The target was a helix-turn-helix domain protein from Streptococcus.

Target sequence: MENQNNYFASNLKFLRQKYQMEQIDLANRLGRKSSSSVSEWERGKYTPKAGVLNDISRIFNVSLSELMTKDLSDTSSPPTETPQFRAIQRKAKILSVTDQERLLQIMDLTFQDVLNGGGDDDHDF

Starting minibinder sequence: SDYYERFIKFSEQAKIQYKAALEVAREREEKGEEIPEDEPGGLSPEENYRELMRLFIAEMEAELQ

The two are predicted to dock like this:
């Protein structure tokens, strides 16, 4: 009860439930026939080895460091590094400067109220 | 900006895993239980700790790109 500082165990349970997976479903994705290891991990008994941790991070599309060190169920602050945000960053790095400018224009037009704060812009300079 | 704090937190979790792996191995040997081949090609506790730290550093380097 008072030993609730195992970030991986709670994150694993949270992510599995968020994606509506049973423990056996996750175990099968990891190449195992039994859910016993997943159950032990979620109870905080031990943490899987590095290769398995990396596989889990890829299955749920989260960073390995956050999986191990951050409470992923805490959504009270704005997410700055969602999987979608990281994918956007990677794709934007490939674009030329000109194409990045086009992307920004598309974003401004599509999400005008969110990105511009709903302000009136009466001038076309 | 919070790289140092993230490094410390990750290192602490990796050390916890290392110590837990050593305790599991000691308990199995003390009880005379057979040592399962539950992780073929698996890393020793020390090798696993180094691999975790390598993965963290690679992740941080990718973020700085």
């Amino acid at each position: 009860m008072e030993n609730q500082n195992n970030y991986f165990a709670s994150n694993l349970k949270f992510l599995r439930q968020k994606y509506q997976m049973e423990q056996i479903d996750l175990a099968n994705r990891l190449g195992r026939k039994s859910s016993s290891s997943v159950s032990e991990w979620e109870r905080g008994k031990y943490t899987p080895k590095a290769g398995v941790l990396n596989d889990i991070s890829r299955i749920f599309n989260v960073s390995l460091s956050e999986l191990m060190t951050k409470d992923l169920s805490d959504t009270s602050s704005p997410p700055t590094e969602t999987p979608q945000f990281r994918a956007i960053q990677r794709k934007a790095k490939i674009l030329s400067v000109t194409d990045q400018e086009r992307l920004l224009q598309i974003m401004d037009l599509t999400f005008q109220d969110v990105l511009n704060g709903g302000g009136d812009d009466d001038h076309d300079f | 900006s919070d790289y140092y704090e993230r490094f410390i937190k990750f290192s602490e979790q990796a050390k916890i895993q290392y110590k837990a792996a050593l305790e599991v191995a000691r308990e199995r040997e003390e009880k005379g239980e057979e040592i399962p081949e539950d992780e073929p090609g698996g890393l020793s506790p020390e090798e696993n700790y180094r691999e975790l730290m390598r993965l963290f550093i690679a992740e941080m380097e990718a973020e700085l790109q």

All structures and binding outcomes described here were predicted by computation, and none was measured.

Once Gln17 to Val, Leu22 to Ile and Glu39 to Leu were in the binder, predicted affinity was lower than at the start. In the first helix, Val17 still touched target Thr47 but lacked the glutamine's hydrogen bonds to the backbone of target Thr47 and Pro48. Position 22 made no lasting contact either way. In the loop, Leu39 traded a salt bridge with target Lys49 for packing against target Tyr46. The binder shifted, gaining contacts through its Asp38 and Pro40 but losing the backbone hydrogen bond from its Leu43 to target Lys49. The lost polar bonds may have outweighed the gains.

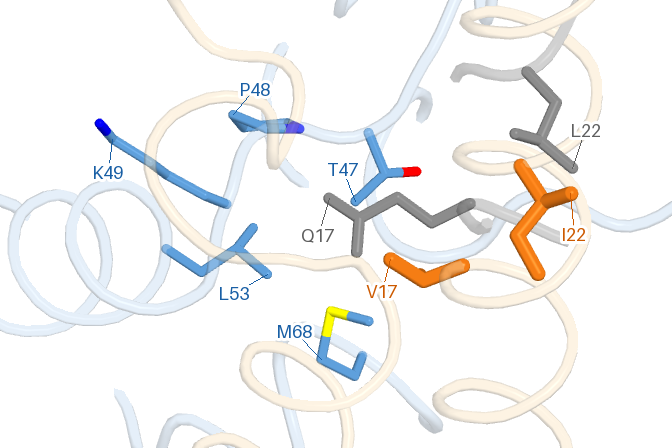
Gln17 to Val and Leu22 to Ile, with old side chains gray, new ones orange, and target residues including Thr47, Pro48 and Lys49 blue. Throughout, dashed lines are the polar contacts of just the one model drawn; some don't hold up in repeat predictions, and the text doesn't count them.

Glu59 to Leu was worth a look because it severely impaired predicted binding. From the second helix, Glu59 had hydrogen-bonded to target Ser63 and Ser65 and to the backbone of target Leu64 and Ser65. With leucine there, the binder could not be placed reliably. Hydroxyls and backbone amides make a natural nest for a carboxylate, and a hydrocarbon side chain would presumably leave them unsatisfied.

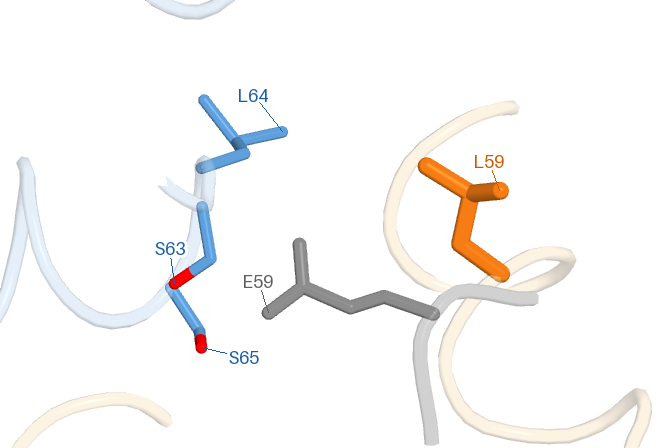
Glu59 to Leu, laid onto the earlier pose beside target Ser63, Leu64 and Ser65.

For Phe10 to Leu, Leu55 to Met and Glu63 to Ser together, predicted affinity was classed as badly compromised. Binder Phe10 had rested against target Leu64, Ser65, Met68 and Thr69, and binder Leu55 against target Ala50 and Leu64. The variant had no dependable binding orientation. Disturbing this largely hydrophobic fit probably cost more than any relief from removing the binder's Glu63 charge near target Glu81.

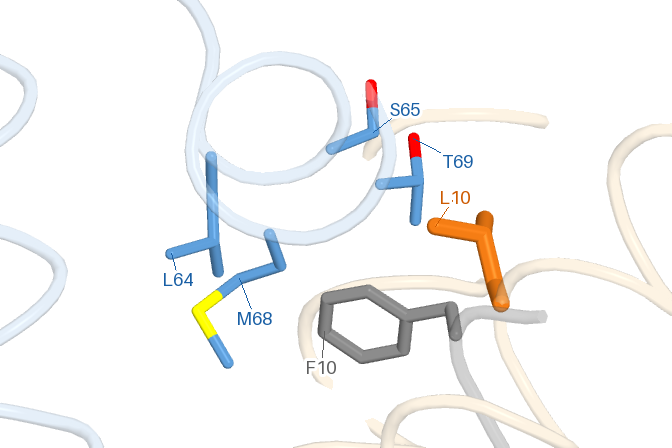
Phe10 to Leu, with target Leu64, Ser65, Met68 and Thr69.

Introducing Ser11 to Pro and Gln17 to Phe kept predicted affinity about level, and the starting design remained the running best. Phe17 gave up the glutamine's hydrogen bonds to the target backbone but lay against target Phe8, Thr47, Leu53 and Met68, so nonpolar packing may have compensated. Position 11 had no regular target partner before or after, and any strain from placing proline in a helix could not be judged separately.

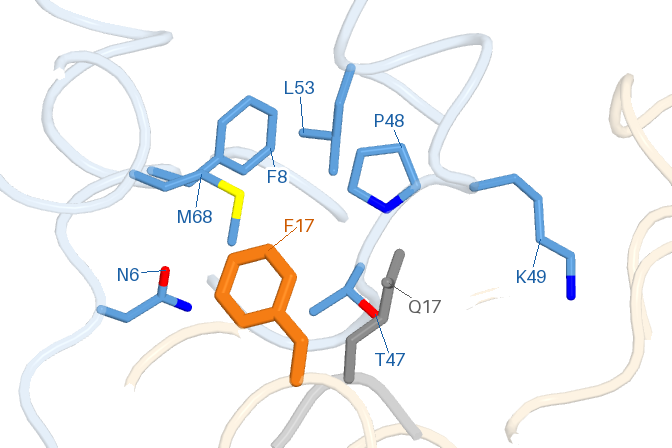
Gln17 to Phe, among target residues including Phe8, Thr47, Leu53 and Met68.

With Glu51 to Tyr and Leu52 to Phe, the binder's modelled grip was far looser than before. Both original residues had packed from the second helix against target Ala50, and the variant yielded no trustworthy complex. An alanine lets a partner helix approach closely, so the aromatic rings may have been too bulky, although neither was tested alone.

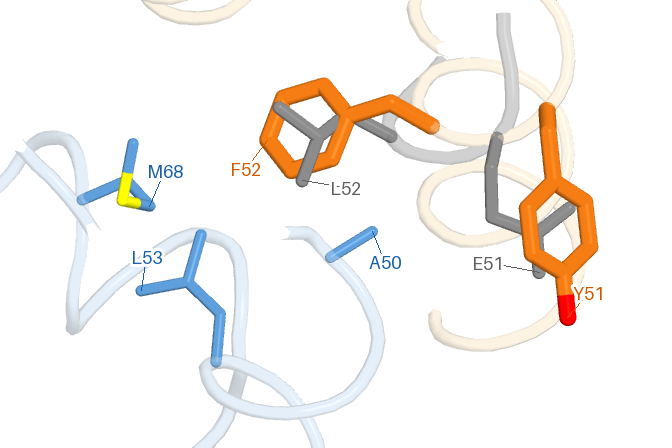
Glu51 to Tyr and Leu52 to Phe, laid onto the earlier pose near target Ala50, Leu53 and Met68.

Once Gln13 to Leu was in the sequence, computed affinity was lower. The glutamine had leaned on target Met68, and the leucine also reached target Asn5, Asn6 and Thr69. However, the binder moved, and its Glu39 lost the salt bridge to target Lys49. The leucine's new neighbours were all polar, which may explain why touching more of the target did not pay.

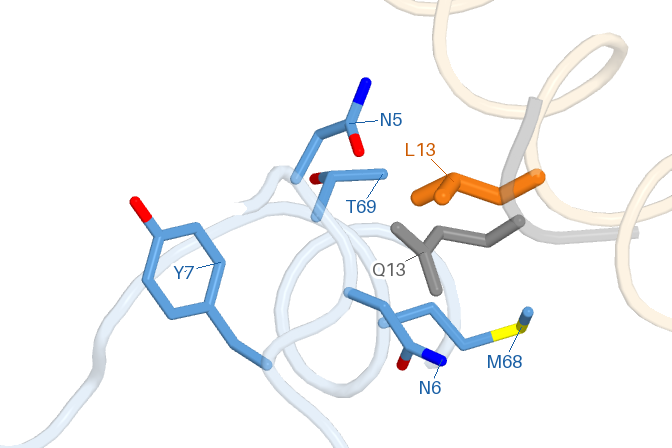
Gln13 to Leu, with target Asn5, Asn6, Tyr7, Met68 and Thr69.

Asn48 to Glu merited attention because it impaired predicted binding. Like the asparagine, this second-helix glutamate lay against target Lys49 and hydrogen-bonded to the backbone of target Ala50, and it added a salt bridge to that lysine. Yet the binder changed position, and its Glu59 lost the hydrogen bond to target Ser63. The new ion pair may have come at the expense of a better arrangement further along the helix.

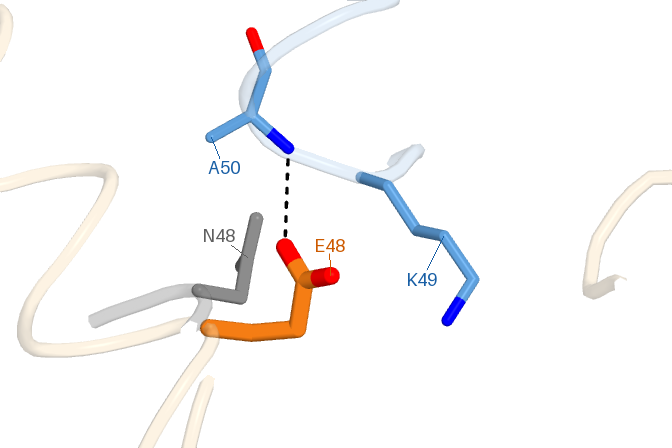
Asn48 to Glu, beside target Lys49 and Ala50.

For Pro40 to Lys, predicted affinity was classed as improved, and this variant became the running best. Neither residue at this loop position held a lasting contact with the target. Nearby, binder Asp38 came to rest against target Arg32, while binder Glu39 lost its packing and salt bridge with target Lys49. Removing a rigid proline may have let the loop settle differently, but the contacts offered no clear explanation.

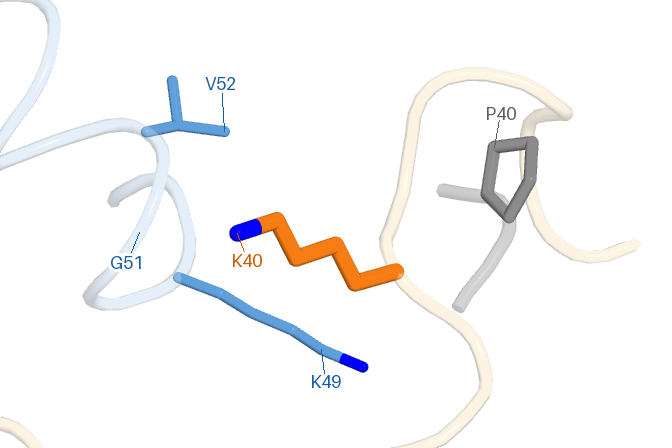
Pro40 to Lys, with the old binder laid onto the new pose near target Lys49, Gly51 and Val52.

Introducing Arg28 to Tyr kept expected affinity near that of the running best, and the mutation was not retained. The first-helix arginine had only grazed target Tyr46, and the tyrosine found no consistent partner. Although the binder shifted, this position seemed to contribute little in that design.

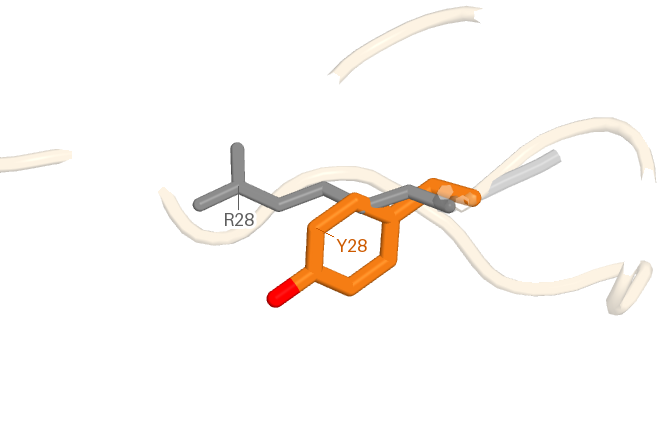
Arg28 to Tyr, with the old binder laid onto the new pose and no target residue near enough to draw.

The Arg6 to Lys variant's predicted grip was about as tight as before, so arginine stayed. In the running best, this first-helix residue merely brushed target Ser65, and lysine made no regular contact. The swap preserved the positive charge and apparently gave up little.

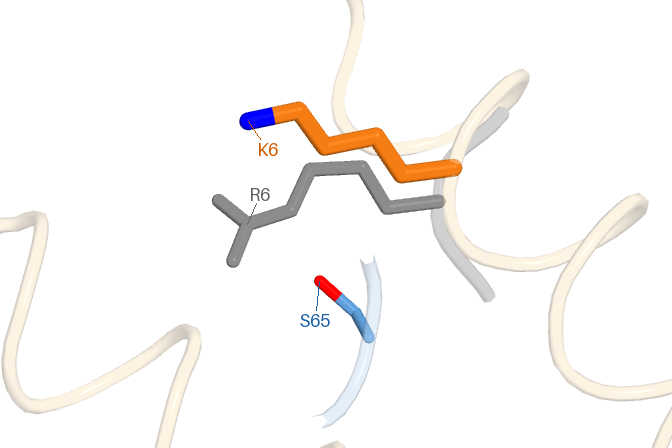
Arg6 to Lys, near target Ser65.

Once Lys9 to Phe and Leu55 to Phe were in the sequence, predicted affinity was much lower. Each ring kept its predecessor's partners: target Thr69 for position 9, and target Ala50, Asn54 and Leu64 for position 55. Elsewhere, binder Gln13 left target Met68, binder Glu51 left target Ala50, and binder Leu43 lost its backbone hydrogen bond to target Lys49. The added bulk may have propped neighbouring parts of the interface apart.

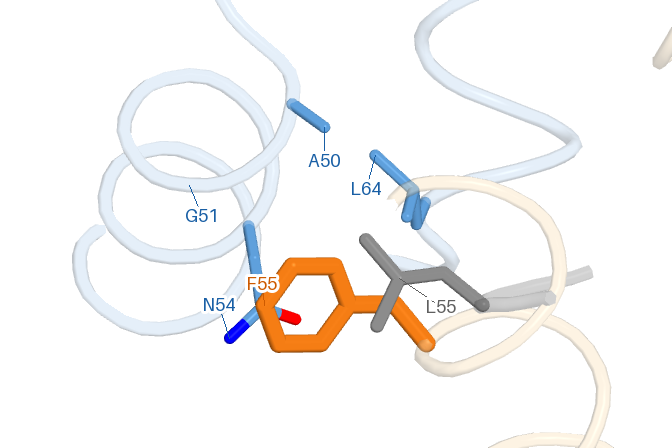
Leu55 to Phe, with target Ala50, Gly51, Asn54 and Leu64.

The pairing of Phe10 to Lys with Gln17 to Phe was of interest because it greatly impaired computed binding. Phe10 had covered target Leu64, Ser65, Met68 and Thr69, whereas the lysine scarcely reached Ser65, and the binder moved. Phe17 kept contact with target Thr47 and added target Met68. Since Phe17 had been tolerated in an earlier variant, putting a charge in place of the Phe10 ring was the likelier cause.

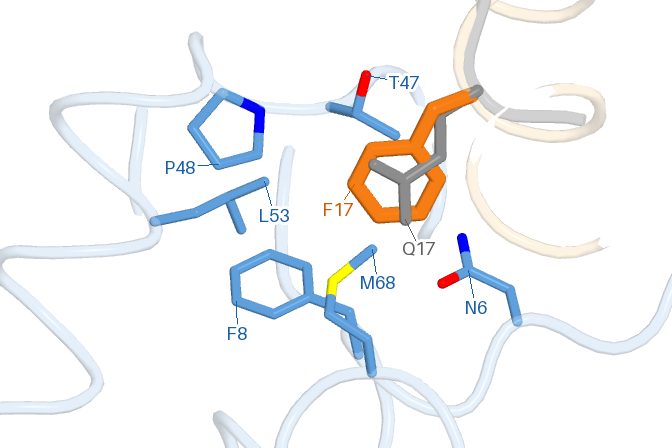
Gln17 to Phe, with target residues including Phe8, Thr47, Pro48 and Met68.

For Gln13 to Leu with Ala14 to Gln, expected affinity was classed as heavily compromised. Leu13 again spread beyond target Met68, reaching target Asn6 and Thr69, while Gln14 skimmed that methionine where alanine had made no lasting contact. The binder shifted, and its Gln17 came off target Thr47. Both variants carrying Leu13 had now moved the binder and fared worse, suggesting that glutamine better suited this partly polar patch.

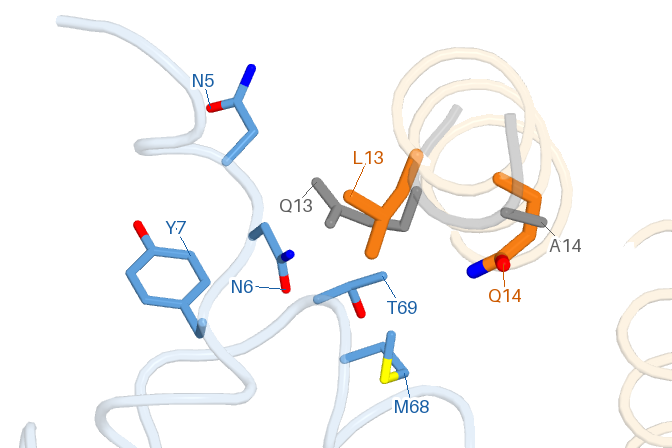
Gln13 to Leu and Ala14 to Gln, with target Asn5, Asn6, Tyr7, Met68 and Thr69.

Introducing Phe10 to Lys, Arg28 to Asn and Glu59 to Asp sharply lowered predicted affinity, and no reliable complex emerged. Binder Arg28 had hardly met target Tyr46, so the other mutations probably mattered more. Lysine removed the ring that lay on target Leu64 and Met68. Aspartate kept the glutamate's charge but, being a methylene shorter, may have fallen short of target Ser63 and Ser65.

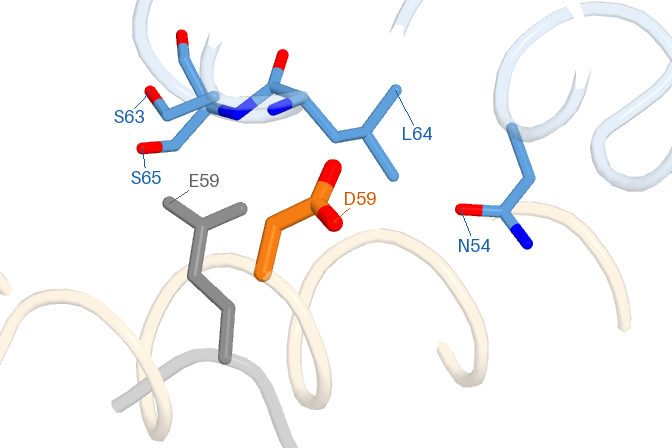
Glu59 to Asp, laid onto the earlier pose beside target Asn54, Ser63, Leu64 and Ser65.

With Ile16 to Lys, Gln17 to Val and Glu39 to Leu, the modelled grip was far tighter than before, and all three entered the running best. Lys16 made only glancing contact with target Asn5, against which isoleucine had packed, and Val17 stayed on target Thr47. Leu39 settled against target Tyr46, which glutamate had only brushed. Binder Pro36 joined it on that ring, while binder Asp38 hydrogen-bonded to the tyrosine and moved its packing from target Arg32 to target Trp41.

This gathering of the loop around an aromatic patch plausibly drove the gain, though no mutation was isolated. Val17 and Leu39 had fared worse in the first variant, alongside Ile22 and without either new lysine. By now, the polar bonds they had displaced then were already absent, so the same substitutions may have had less to lose.

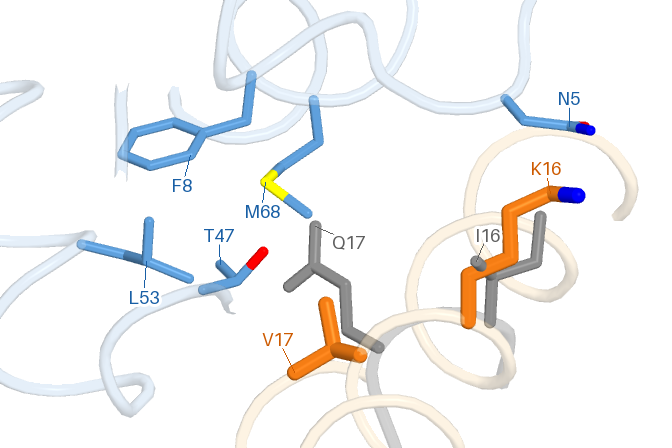
Gln17 to Val and Ile16 to Lys, with target Asn5, Phe8, Thr47, Leu53 and Met68.

Once Phe7 to Tyr and Tyr18 to Arg were in the binder, predicted affinity was higher, and both were carried into the running best. Neither first-helix position engaged the target consistently before or after, so the contacts did not explain the gain. An indirect effect on the binder's fold or overall charge was possible.

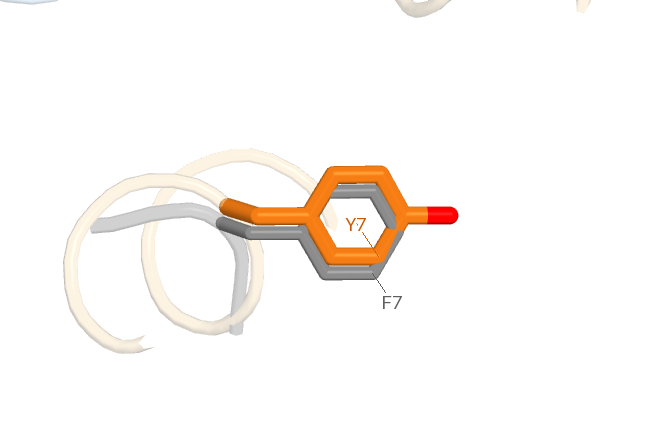
Phe7 to Tyr, with no target residue close enough to draw.

Pro36 to Asp deserved a look because it strongly impaired predicted binding. The loop aspartate still lay against target Tyr46, as proline had, and added hydrogen bonds to it and to target Ser37. But it also brought a negative charge close to target Glu40, and binder Asp38 slipped off target Trp41. Repulsion, perhaps with the loss of proline's stiffness, probably outweighed the new bonds.

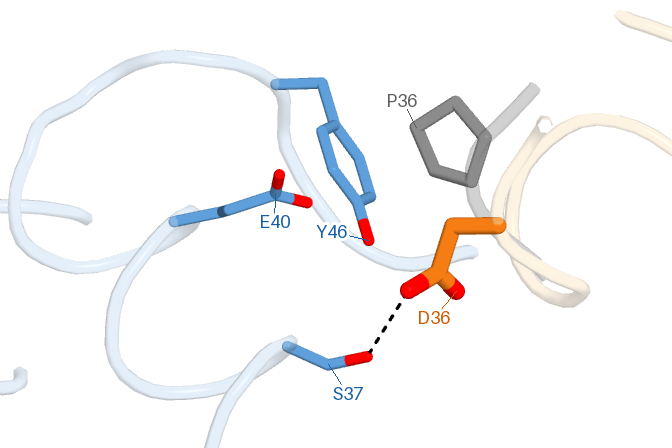
Pro36 to Asp, with target Ser37, Glu40 and Tyr46.

For Pro36 to Ile with Glu59 to Asp, computed affinity was classed as severely compromised. The proline had rested on target Tyr46 and the glutamate had bonded to target Ser63, Leu64 and Ser65, but the variant could not be positioned with confidence. Every variant that replaced binder Glu59 had ended this way, which pointed to the shortened acid without clearing the isoleucine.

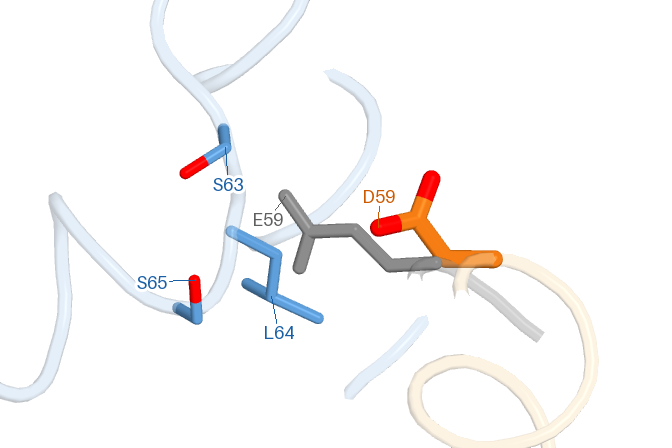
Glu59 to Asp, laid onto the earlier pose next to target Ser63, Leu64 and Ser65.

Introducing Val17 to Phe and Ile35 to Glu greatly lowered predicted affinity. Phe17 added target Met68 to the valine's contact with target Thr47, while loop position 35 remained without a regular partner. Binder Arg28 lost a salt bridge it had by then formed with target Glu40, binder Asp38 lost a hydrogen bond to target Ser37, and binder Gly41 lost a backbone hydrogen bond to target Lys49. Either the larger ring, though once tolerated, or the new charge may have unseated the loop.

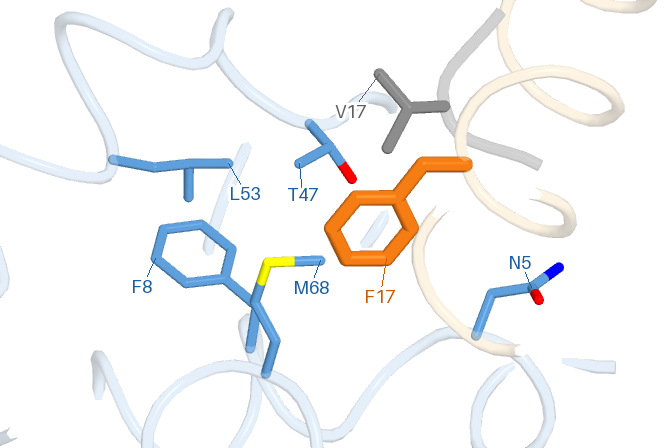
Val17 to Phe, with target Asn5, Phe8, Thr47, Leu53 and Met68.

The best design overall carried Phe7 to Tyr, Ile16 to Lys, Gln17 to Val, Tyr18 to Arg, Glu39 to Leu and Pro40 to Lys. It was predicted to bind far better than the starting design, through a confidently modelled interface.

Final sequence: SDYYERYIKFSEQAKKVRKAALEVAREREEKGEEIPEDLKGGLSPEENYRELMRLFIAEMEAELQ

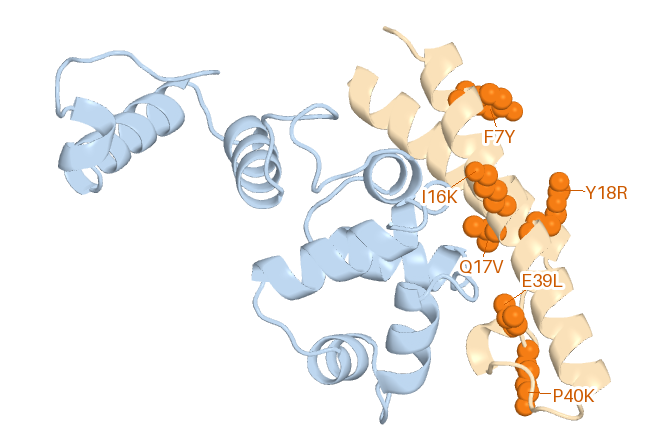
The whole final complex, with the target pale blue, the binder pale orange, and side chains that differ from the start as orange spheres.

On the binder's helices, the predictions favored a glutamate at 59, long enough to hydrogen-bond with the target's Ser63 to Ser65 segment, and a phenylalanine at 10 against target Leu64 and Met68, though the latter was only changed alongside other residues. They favored keeping Asn48, Glu51, Leu52 and Leu55 around target Ala50, a polar glutamine at 13, and, in the final setting, a compact valine at 17 against target Thr47.

In the binder's loop, they favored nonpolar Pro36 and Leu39 on target Tyr46, with lysine in place of proline at 40. In that arrangement, binder Asp38 engaged target Arg32, Ser37, Trp41 and Tyr46, the backbone of binder Gly41 and Leu43 hydrogen-bonded to target Lys49, and binder Arg28 paired with target Glu40 from the first helix.

The predictions argued against shortening or removing the acid at 59, losing the ring at 10, placing leucine at 13 or glutamate at 48, crowding target Ala50 with aromatics, and setting a negative charge beside target Glu40. A new local contact tended not to help when it came with the loss of established hydrogen bonds or packing elsewhere.